# Reviewing mutations in a minibinder for a Boletales Fido domain protein

The target is a Fido domain-containing protein from Boletales fungi, and the sequence used may cover just one of its domains.

Target sequence: MRTSKVQITDGSGALHYINAGCTRQTTQKSAVVRSHQYNLAFCPAERVDQQLDYICKMGRQYIARWRNPFATAAWLHVTFTRCHPFDDGNGRMARLLSSIPLLRDGYPPVCICPAARSGYYDSMNIAWEGDYQPLINCFVECIKTSLTDVEKIMA

The site is mostly helical, with adjoining loops, and is met by a 69-residue minibinder with three helices.

Starting binder: MDFFDKNSKEFKEFDKFVEKKLKSIAKKIEKIEKSGKLSELIKKLKKNPKNDEKVIWVLRLEKLKQKKK

Structure prediction before any mutation:
């Protein structure tokens, strides 16, 4: 039986490990071929562990080396969501992973508000085809909203 | 597709697009960082648990500010 740990860094610099549990490759639960929200098939169960290892390896390298944290955040978000490695909690984990490069560089994490949710799903479908610009626009607009809320609290 | 081929035309256009979008965000963050009010902001944010991720972010800003000195 294989379990996966995902390393995250909080805003104070402390490292955290999340025991993500068994993947779909171990549980042998059938892949969710399509969700009503996405128009693409997820990674087949027999490839999930290999794909997850790749995502974590490349994600750590991109976080360490790439000056564009939003590109890294979008890549982690899209590739993890497409991998869909666990039976449950994949959405929460994708958000946690994508926040790592943002927090490291002093950006707030992305919160997809209900008003932005439809555009977020459309952006994810476009990103799965290779065009990350709409998804990054979505992230930027959600962050602008968060910053406006923070500015109001400061006033 | 090589999302990270920094020599490709597609990457250079993507990088410019991202930098343009970040400009207004960076200015807002800089204002917050330089306000001198980060400790007060943390106290206000902690009043509501739904702001916990923002508290983590503001704590990160304080650490980054200390490193610049």
């Amino acid at each position: 039986m294989r379990t996966s740990k995902v390393q995250i860094t909080d805003g104070s610099g402390a490292l955290h490990y999340i025991n993500a549990g068994c993947t779909r490759q171990t549980t042998q639960k059938s892949a969710v071929v399509r969700s009503h929200q996405y128009n693409l098939a997820f990674c087949p169960a027999e490839r999930v562990d290999q794909q997850l290892d790749y995502i974590c390896k490349m994600g750590r390298q991109y976080i360490a080396r790439w000056r564009n944290p939003f590109a890294t955040a979008a890549w982690l978000h899209v590739t993890f969501t497409r991998c869909h490695p666990f039976d449950d909690g994949n959405g929460r984990m994708a958000r946690l992973l994508s926040s790592i490069p943002l927090l490291r560089d002093g950006y707030p994490p992305v919160c997809i508000c209900p008003a932005a949710r439809s555009g977020y799903y459309d952006s994810m479908n476009i990103a799965w085809e290779g065009d990350y610009q709409p998804l990054i626009n979505c992230f930027v607009e959600c962050i602008k909203t968060s910053l406006t809320d923070v500015e109001k609290i400061m006033a | 597709m090589d999302f990270f081929d920094k020599n490709s035309k597609e990457f250079k256009e993507f990088d410019k697009f991202v930098e343009k979008k970040l400009k207004s965000i960076a200015k807002k963050i800089e204002k917050i960082e330089k306000s001198g009010k980060l400790s007060e902001l943390i106290k206000k944010l902690k009043k509501n648990p739904k702001n916990d991720e923002k508290v983590i972010w503001v704590l990160r800003l304080e650490k980054l500010k200390q490193k610049k000195k």

All structures and changes in binding described here come from computation, not experiment. Each design mutates the current lead, initially the starting binder, and is compared with it.

## E10F

Binder Glu10, in the first helix, has no lasting hold on the target. Between the current lead and the E10F variant, neither is predicted to be the better binder. The new ring meets target Gln133 and Ile136, but binder Phe4 and Phe11 lose target Trp66, so gains and losses may cancel.

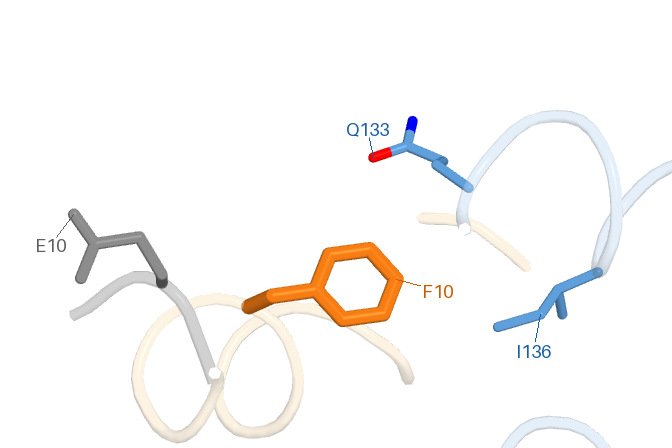
E10F beside target Gln133 and Ile136, with the old side chain gray, the new one orange and target residues blue. Each close-up shows one of several predicted models, with close polar atoms joined by dashes; some don't hold up in repeat predictions, and the text doesn't count them.

## F3W + I25M

Binder Phe3 rests against target Trp66, Ala71, Trp75 and Tyr132, and binder Ile25 against target Tyr107, Val140 and Ile143. With F3W + I25M, the modelled association seems to deteriorate. Met25 adds target Leu147, while Trp3 keeps only Trp75 and Tyr132. The larger ring may fit poorly, though methionine's flexibility could also cost something.

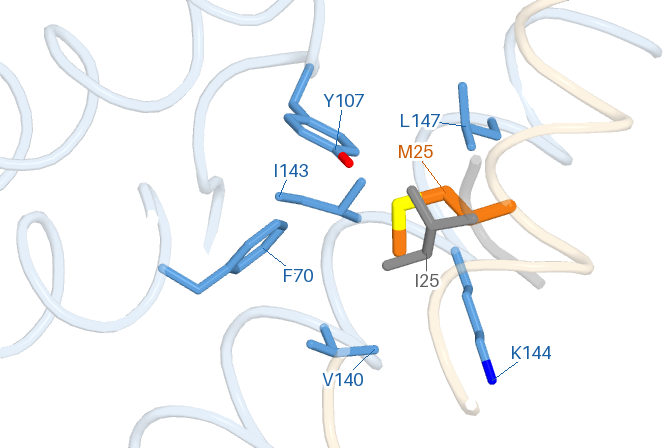
I25M among target Phe70, Tyr107, Val140, Ile143, Lys144 and Leu147.

## R60T

Binder Arg60, in the third helix, touches target Gly11 and hydrogen-bonds to the backbone of target Leu103 and Arg104. Next to the current lead, the R60T variant is predicted to bind worse. Thr60 makes no consistent contact, and the binder sits differently. Threonine is probably too short to reach the backbone carbonyls.

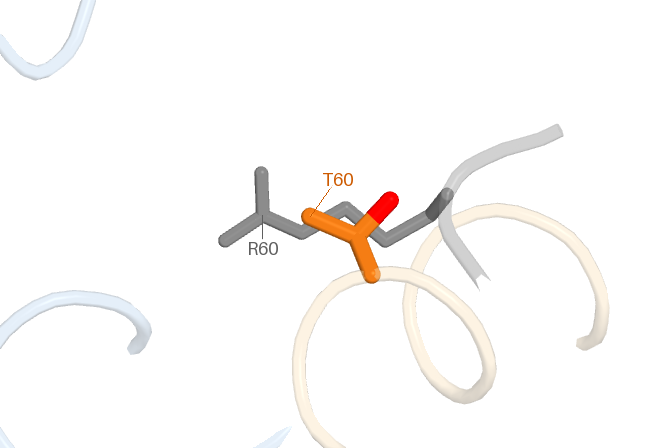
R60T, with the old binder laid onto the new pose and no target residue near enough to draw.

## A26M

Binder Ala26, in the first helix, does not engage the target. If we introduce A26M, we can expect steady binding. Met26 only grazes target Tyr107, probably burying too little surface to matter.

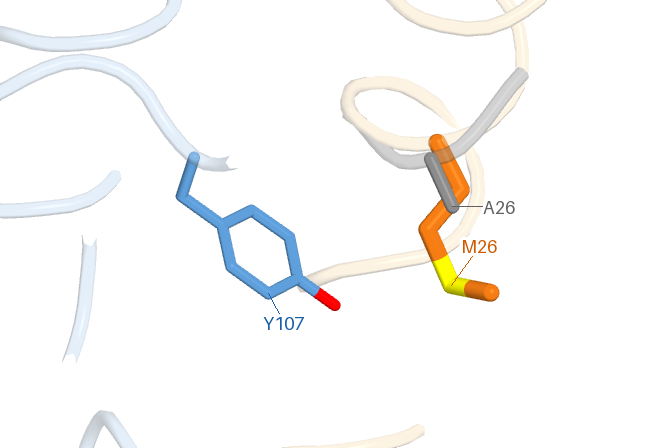
A26M beside target Tyr107.

## K28F + R60S

Binder Lys28 lies along target Leu147 and forms a salt bridge with Glu151, while binder Arg60 bonds to the target backbone. Of the current lead and the K28F + R60S variant, the better predicted binder is the lead. Phe28 touches both of lysine's partners but cannot pair with a charge, and Ser60 just brushes target Leu103. Either loss of polar contact could be responsible.

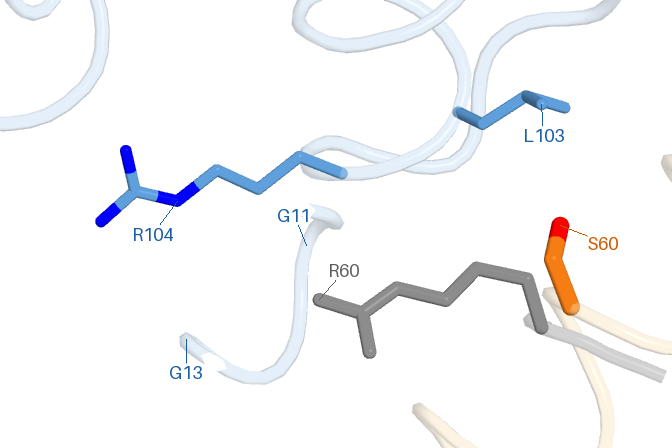
R60S near target Gly11, Gly13, Leu103 and Arg104.

## D15L + L41I

Binder Asp15 hydrogen-bonds to target Asn68, and binder Leu41, in the second helix, covers target Val150, Ile153 and Met154. With D15L + L41I, the computed association deteriorates sharply. Leu15 loses the bond and only skims target Tyr107, while Ile41 has faint contact with Ile153 and Met154. Weakening two distant anchors at once may explain the size of the drop.

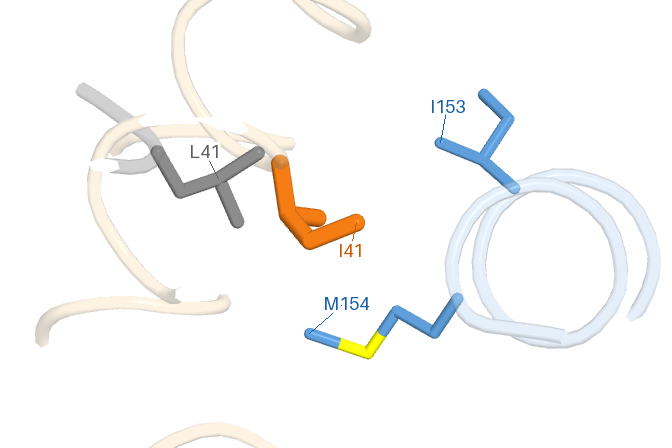
L41I near target Ile153 and Met154, with the old binder laid onto the new pose.

## F17W + I32L

Binder Phe17 sits against target Gln133, Ile136 and Asn137, and binder Ile32 against target Val150, Glu151 and Met154. Next to the current lead, the F17W + I32L variant is expected to bind worse. The binder shifts, carrying Trp17 to target Lys144 and Leu147 and leaving Leu32 just within reach of Met154. Either change in shape could have unseated the first helix.

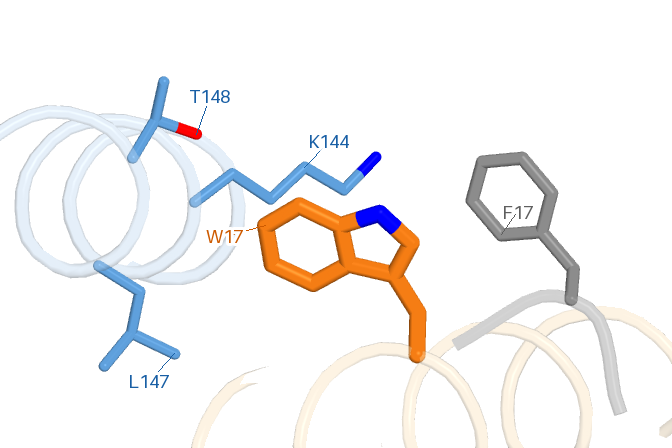
F17W near target Lys144, Leu147 and Thr148, with the old binder laid onto the new pose.

## F14H + I56V

Binder Phe14 nestles among target Ala71, Tyr132, Gln133 and Ile136, while binder Ile56 lightly touches target Gly11 and Leu103. If we introduce F14H + I56V, the prediction is looser binding. His14 loses Ala71, Val56 falls out of contact, and binder Arg60 releases target Arg104. A polar ring may suit this largely hydrophobic patch less well, but the two effects cannot be separated.

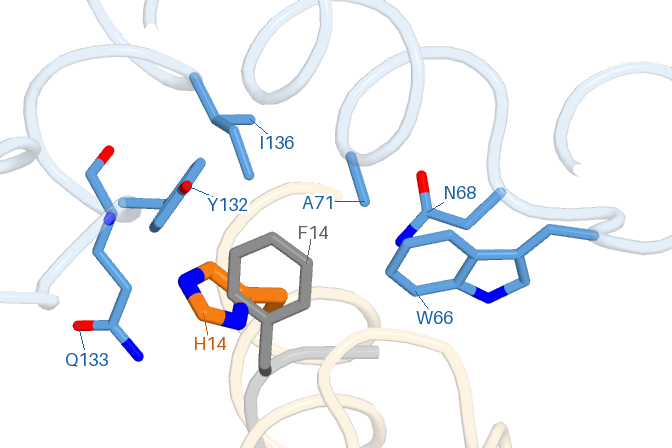
F14H among target Trp66, Asn68, Ala71, Tyr132, Gln133 and Ile136.

## F17L + L22Y

Binder Phe17 covers target Gln133, Ile136 and Asn137, and binder Leu22 meets target Phe70. Of the current lead and the F17L + L22Y variant, the lead is the better binder by prediction. The binder again repositions: Leu17 moves to target Lys144, while Tyr22 reaches target Pro108 and Leu147 and bonds to the Gly106 backbone. These contacts apparently fail to repay those abandoned.

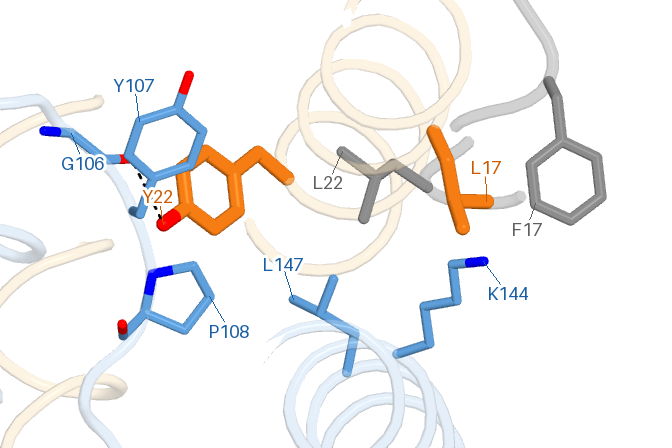
L22Y and F17L near target Gly106, Tyr107, Pro108, Lys144 and Leu147, with the old binder laid onto the new pose.

## S35V

Binder Ser35, late in the first helix, makes glancing contact with target Met154. With S35V, the predicted association worsens. Val35 sits more fully against Met154, yet distant binder Phe4 loses target Trp66 and Trp75. The local contacts do not explain the result, although valine's modest helix propensity might contribute.

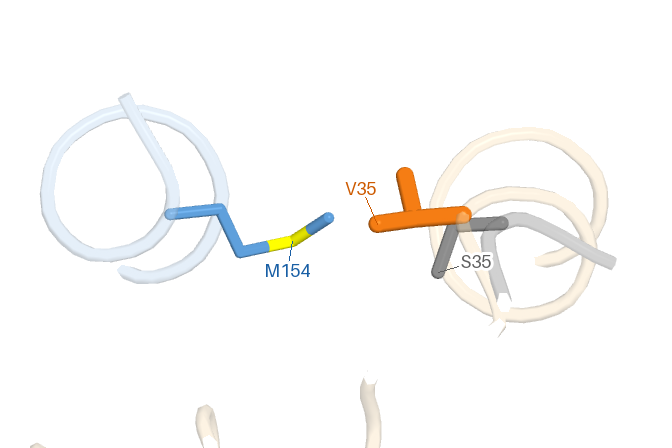
S35V beside target Met154.

## K28R

Binder Lys28 runs along target Leu147 to its salt bridge with Glu151. Next to the current lead, the K28R variant is predicted to bind better. Arg28 keeps both interactions and adds a hydrogen bond to target Thr148, and elsewhere binder Lys54 pairs with target Asp149. Arginine's broad guanidinium group probably serves two polar partners more readily. This design becomes the current lead.

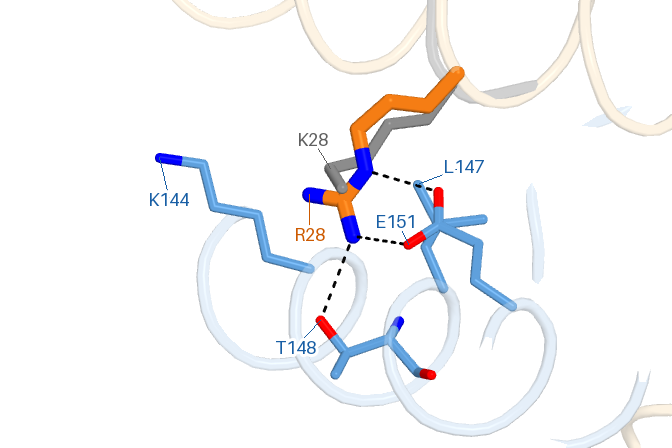
K28R among target Lys144, Leu147, Thr148 and Glu151.

## R28K + W57Y

Binder Arg28 engages target Leu147, Thr148 and Glu151. Binder Trp57 spans target Leu103, Gly106, Tyr107, Pro108, Leu147 and Val150 and bonds to the Gly106 backbone. If we introduce R28K + W57Y, we can expect much looser binding. Lys28 retains arginine's partners here, and Tyr57 keeps the backbone bond but loses Leu103 and Val150. The smaller ring probably underfills this pocket, compounding the reversal of K28R.

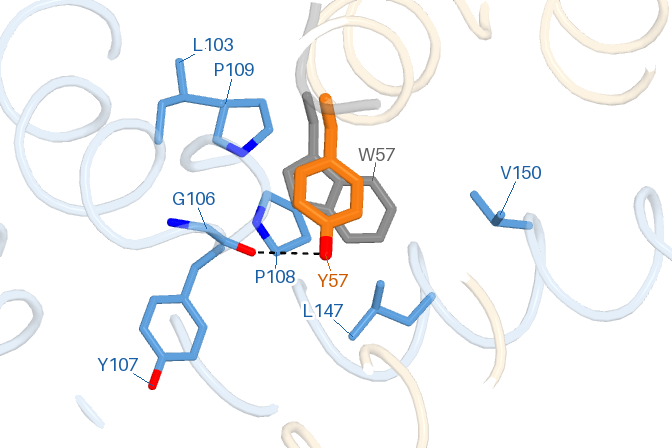
W57Y among target Leu103, Gly106, Tyr107, Pro108, Pro109, Leu147 and Val150.

## A26M + K54L

Binder Ala26 stands clear of the target, while binder Lys54 touches target Ser146 and Val150 and pairs with Asp149. Of the current lead and the A26M + K54L variant, the better predicted binder is the variant. Met26 again grazes target Tyr107, Leu54 keeps only Val150, and binder Trp57 gains target Pro109.

A nonpolar side chain beside Val150 may be worth more than an exposed salt bridge. The earlier neutral result for A26M points toward K54L, but that mutation is never tested alone. Both are carried into the new current lead.

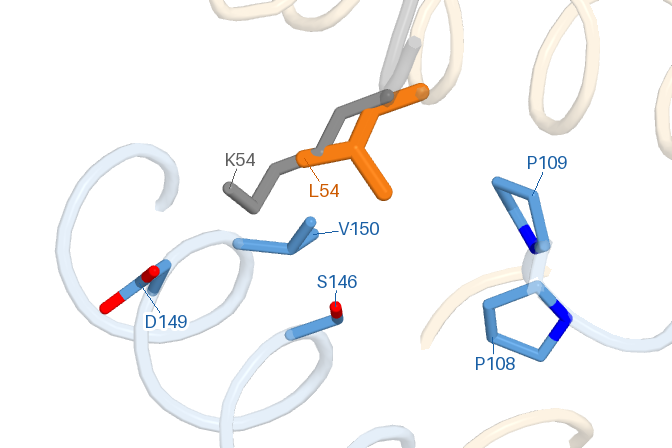
K54L near target Pro108, Pro109, Ser146, Asp149 and Val150.

## E10F + K37M

Binder Glu10 is free of the target, and binder Lys37, in a loop, skims target Met154. With E10F + K37M, the modelled association seems to weaken. Phe10 finds no regular partner this time, while Met37 settles against Met154. The contacts offer no clear cause, though both mutations replace surface charges with hydrophobic groups that may stay exposed.

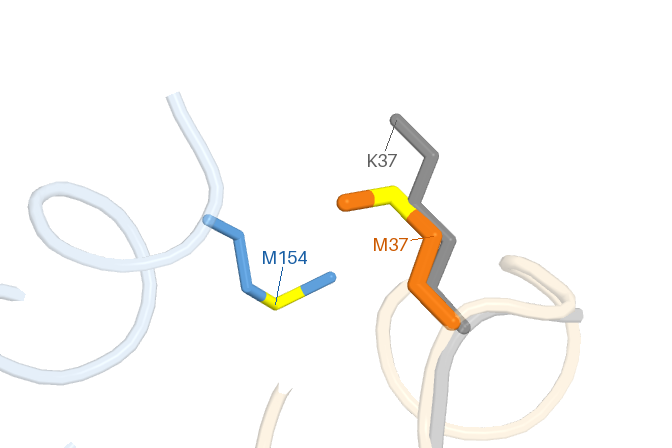
K37M beside target Met154.

## E10F + L41I

Binder Glu10 has no target partner, whereas binder Leu41 covers target Val150, Ile153 and Met154. Next to the current lead, the E10F + L41I variant is computed to bind worse. Phe10 remains unengaged, and Ile41 keeps leucine's partners. Both designs containing L41I fare poorly, hinting that branching near the backbone is unwelcome, but neither isolates it.

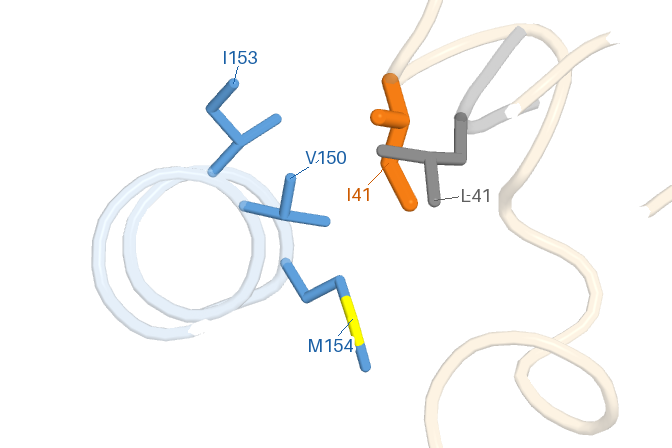
L41I against target Val150, Ile153 and Met154.

## V18I + L41F

Binder Val18 touches target Phe70, and binder Leu41 lies across target Val150, Ile153 and Met154. If we introduce V18I + L41F, the predicted result is looser binding. Ile18 adds target Asn68, Ala71 and Ile136, but Phe41 holds only Met154. A rigid ring may match that patch poorly, or the larger Ile18 may crowd its neighbors.

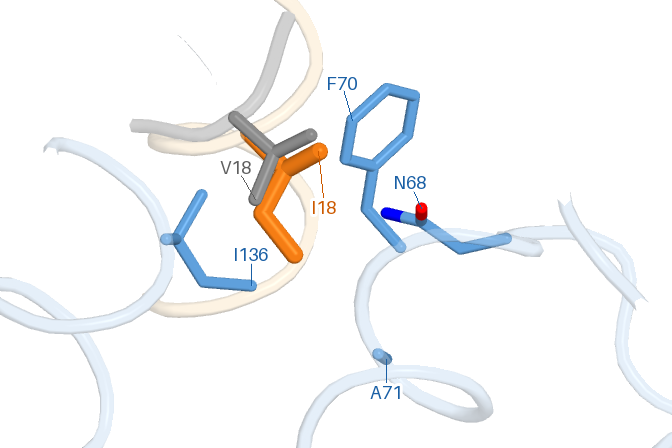
V18I among target Asn68, Phe70, Ala71 and Ile136.

## K9P

Binder Lys9, early in the first helix, makes no sustained target contact. Of the current lead and the K9P variant, neither has a predicted advantage. Pro9 also stays off the interface, and proline is often tolerated in a helix's first turn.

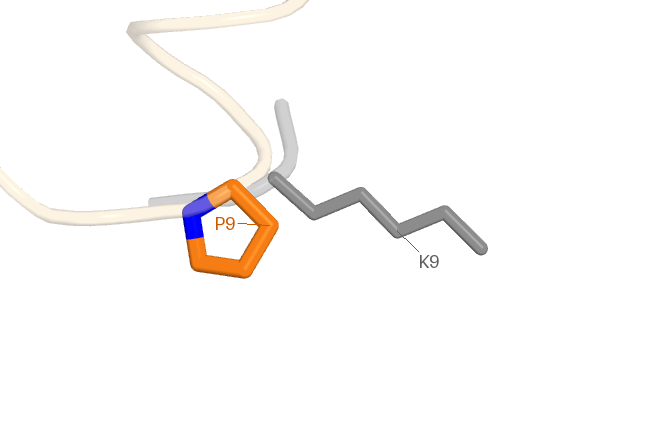
K9P, with no target residue near enough to draw.

## M1Q

Binder Met1 brushes target Gly130. With M1Q, the computed association seems to hold. Gln1 loses that marginal contact, which suggests that the very end of the chain contributes little.

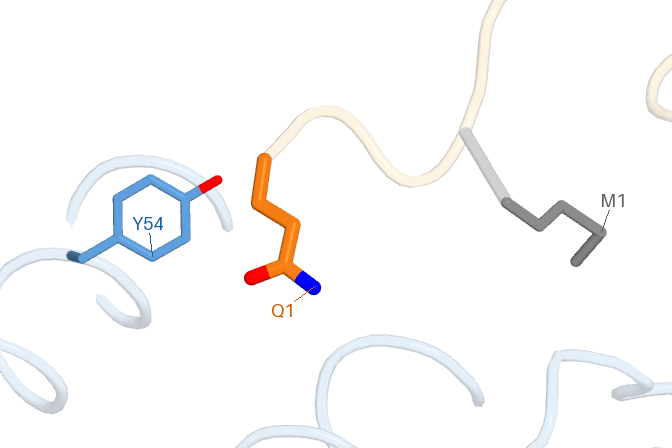
M1Q near target Tyr54, with the old binder laid onto the new pose.

## K6Y + F17Y

Binder Lys6, in the opening loop, leans on target Trp66, and binder Phe17 on target Gln133 and Ile136. Next to the current lead, the K6Y + F17Y variant is predicted to bind about equally well. Tyr6 switches to target Arg67, while Tyr17 keeps Gln133 and trades Ile136 for a hydrogen bond to target Asn137. The exchanges appear to balance, and the lead is unchanged.

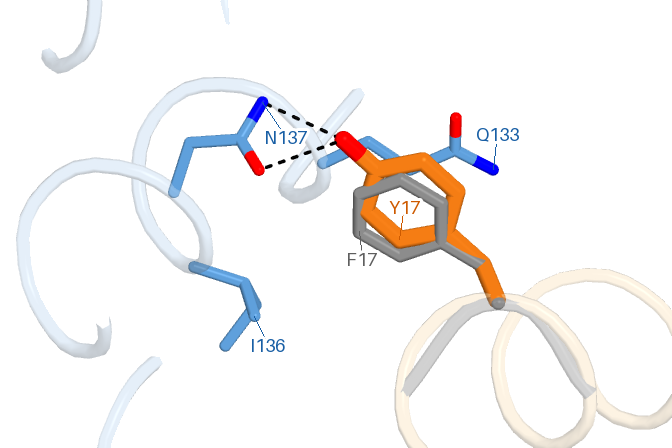
F17Y beside target Gln133, Ile136 and Asn137.

## What the target asks of a binder

The best design overall is A26M + K28R + K54L. It is predicted to bind better than the starting binder, with a confidently modelled interface.

Final binder: MDFFDKNSKEFKEFDKFVEKKLKSIMKRIEKIEKSGKLSELIKKLKKNPKNDELVIWVLRLEKLKQKKK

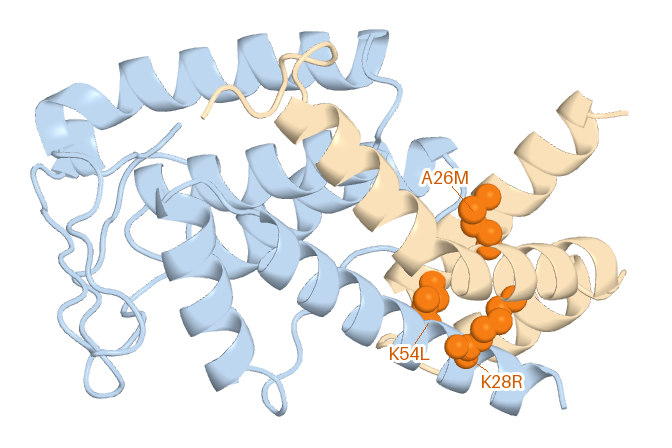
The whole final complex, with the target pale blue, the binder pale orange and side chains that differ from the start as orange spheres.

The predictions favor a hydrophobic face with a few well-placed polar anchors. The clearest preferences, each tested alone, are for arginine at binder position 28, facing target Thr148 and Glu151, and at 60, reaching the backbone around target Arg104.

Evidence from paired mutations supports tryptophan at binder position 57, filling the pocket between target Leu103, Pro108 and Val150, and leucine at 41 and 54, both against target Val150. It also supports keeping binder Phe3 and Phe14 near target Ala71 and Tyr132, binder Asp15 opposite target Asn68, and phenylalanine or tyrosine at binder position 17. Binder Leu22, Ile25 and Ile32 complete the nonpolar stripe, while positions 1, 9 and 26 tolerate the changes tried.

The predictions argue against shortening binder Arg60 and, less directly, against shrinking Trp57 or reshaping Leu41. They give no support to adding hydrophobic side chains at binder positions 10, 35 and 37, where extra contact at the rim brings no expected gain in binding.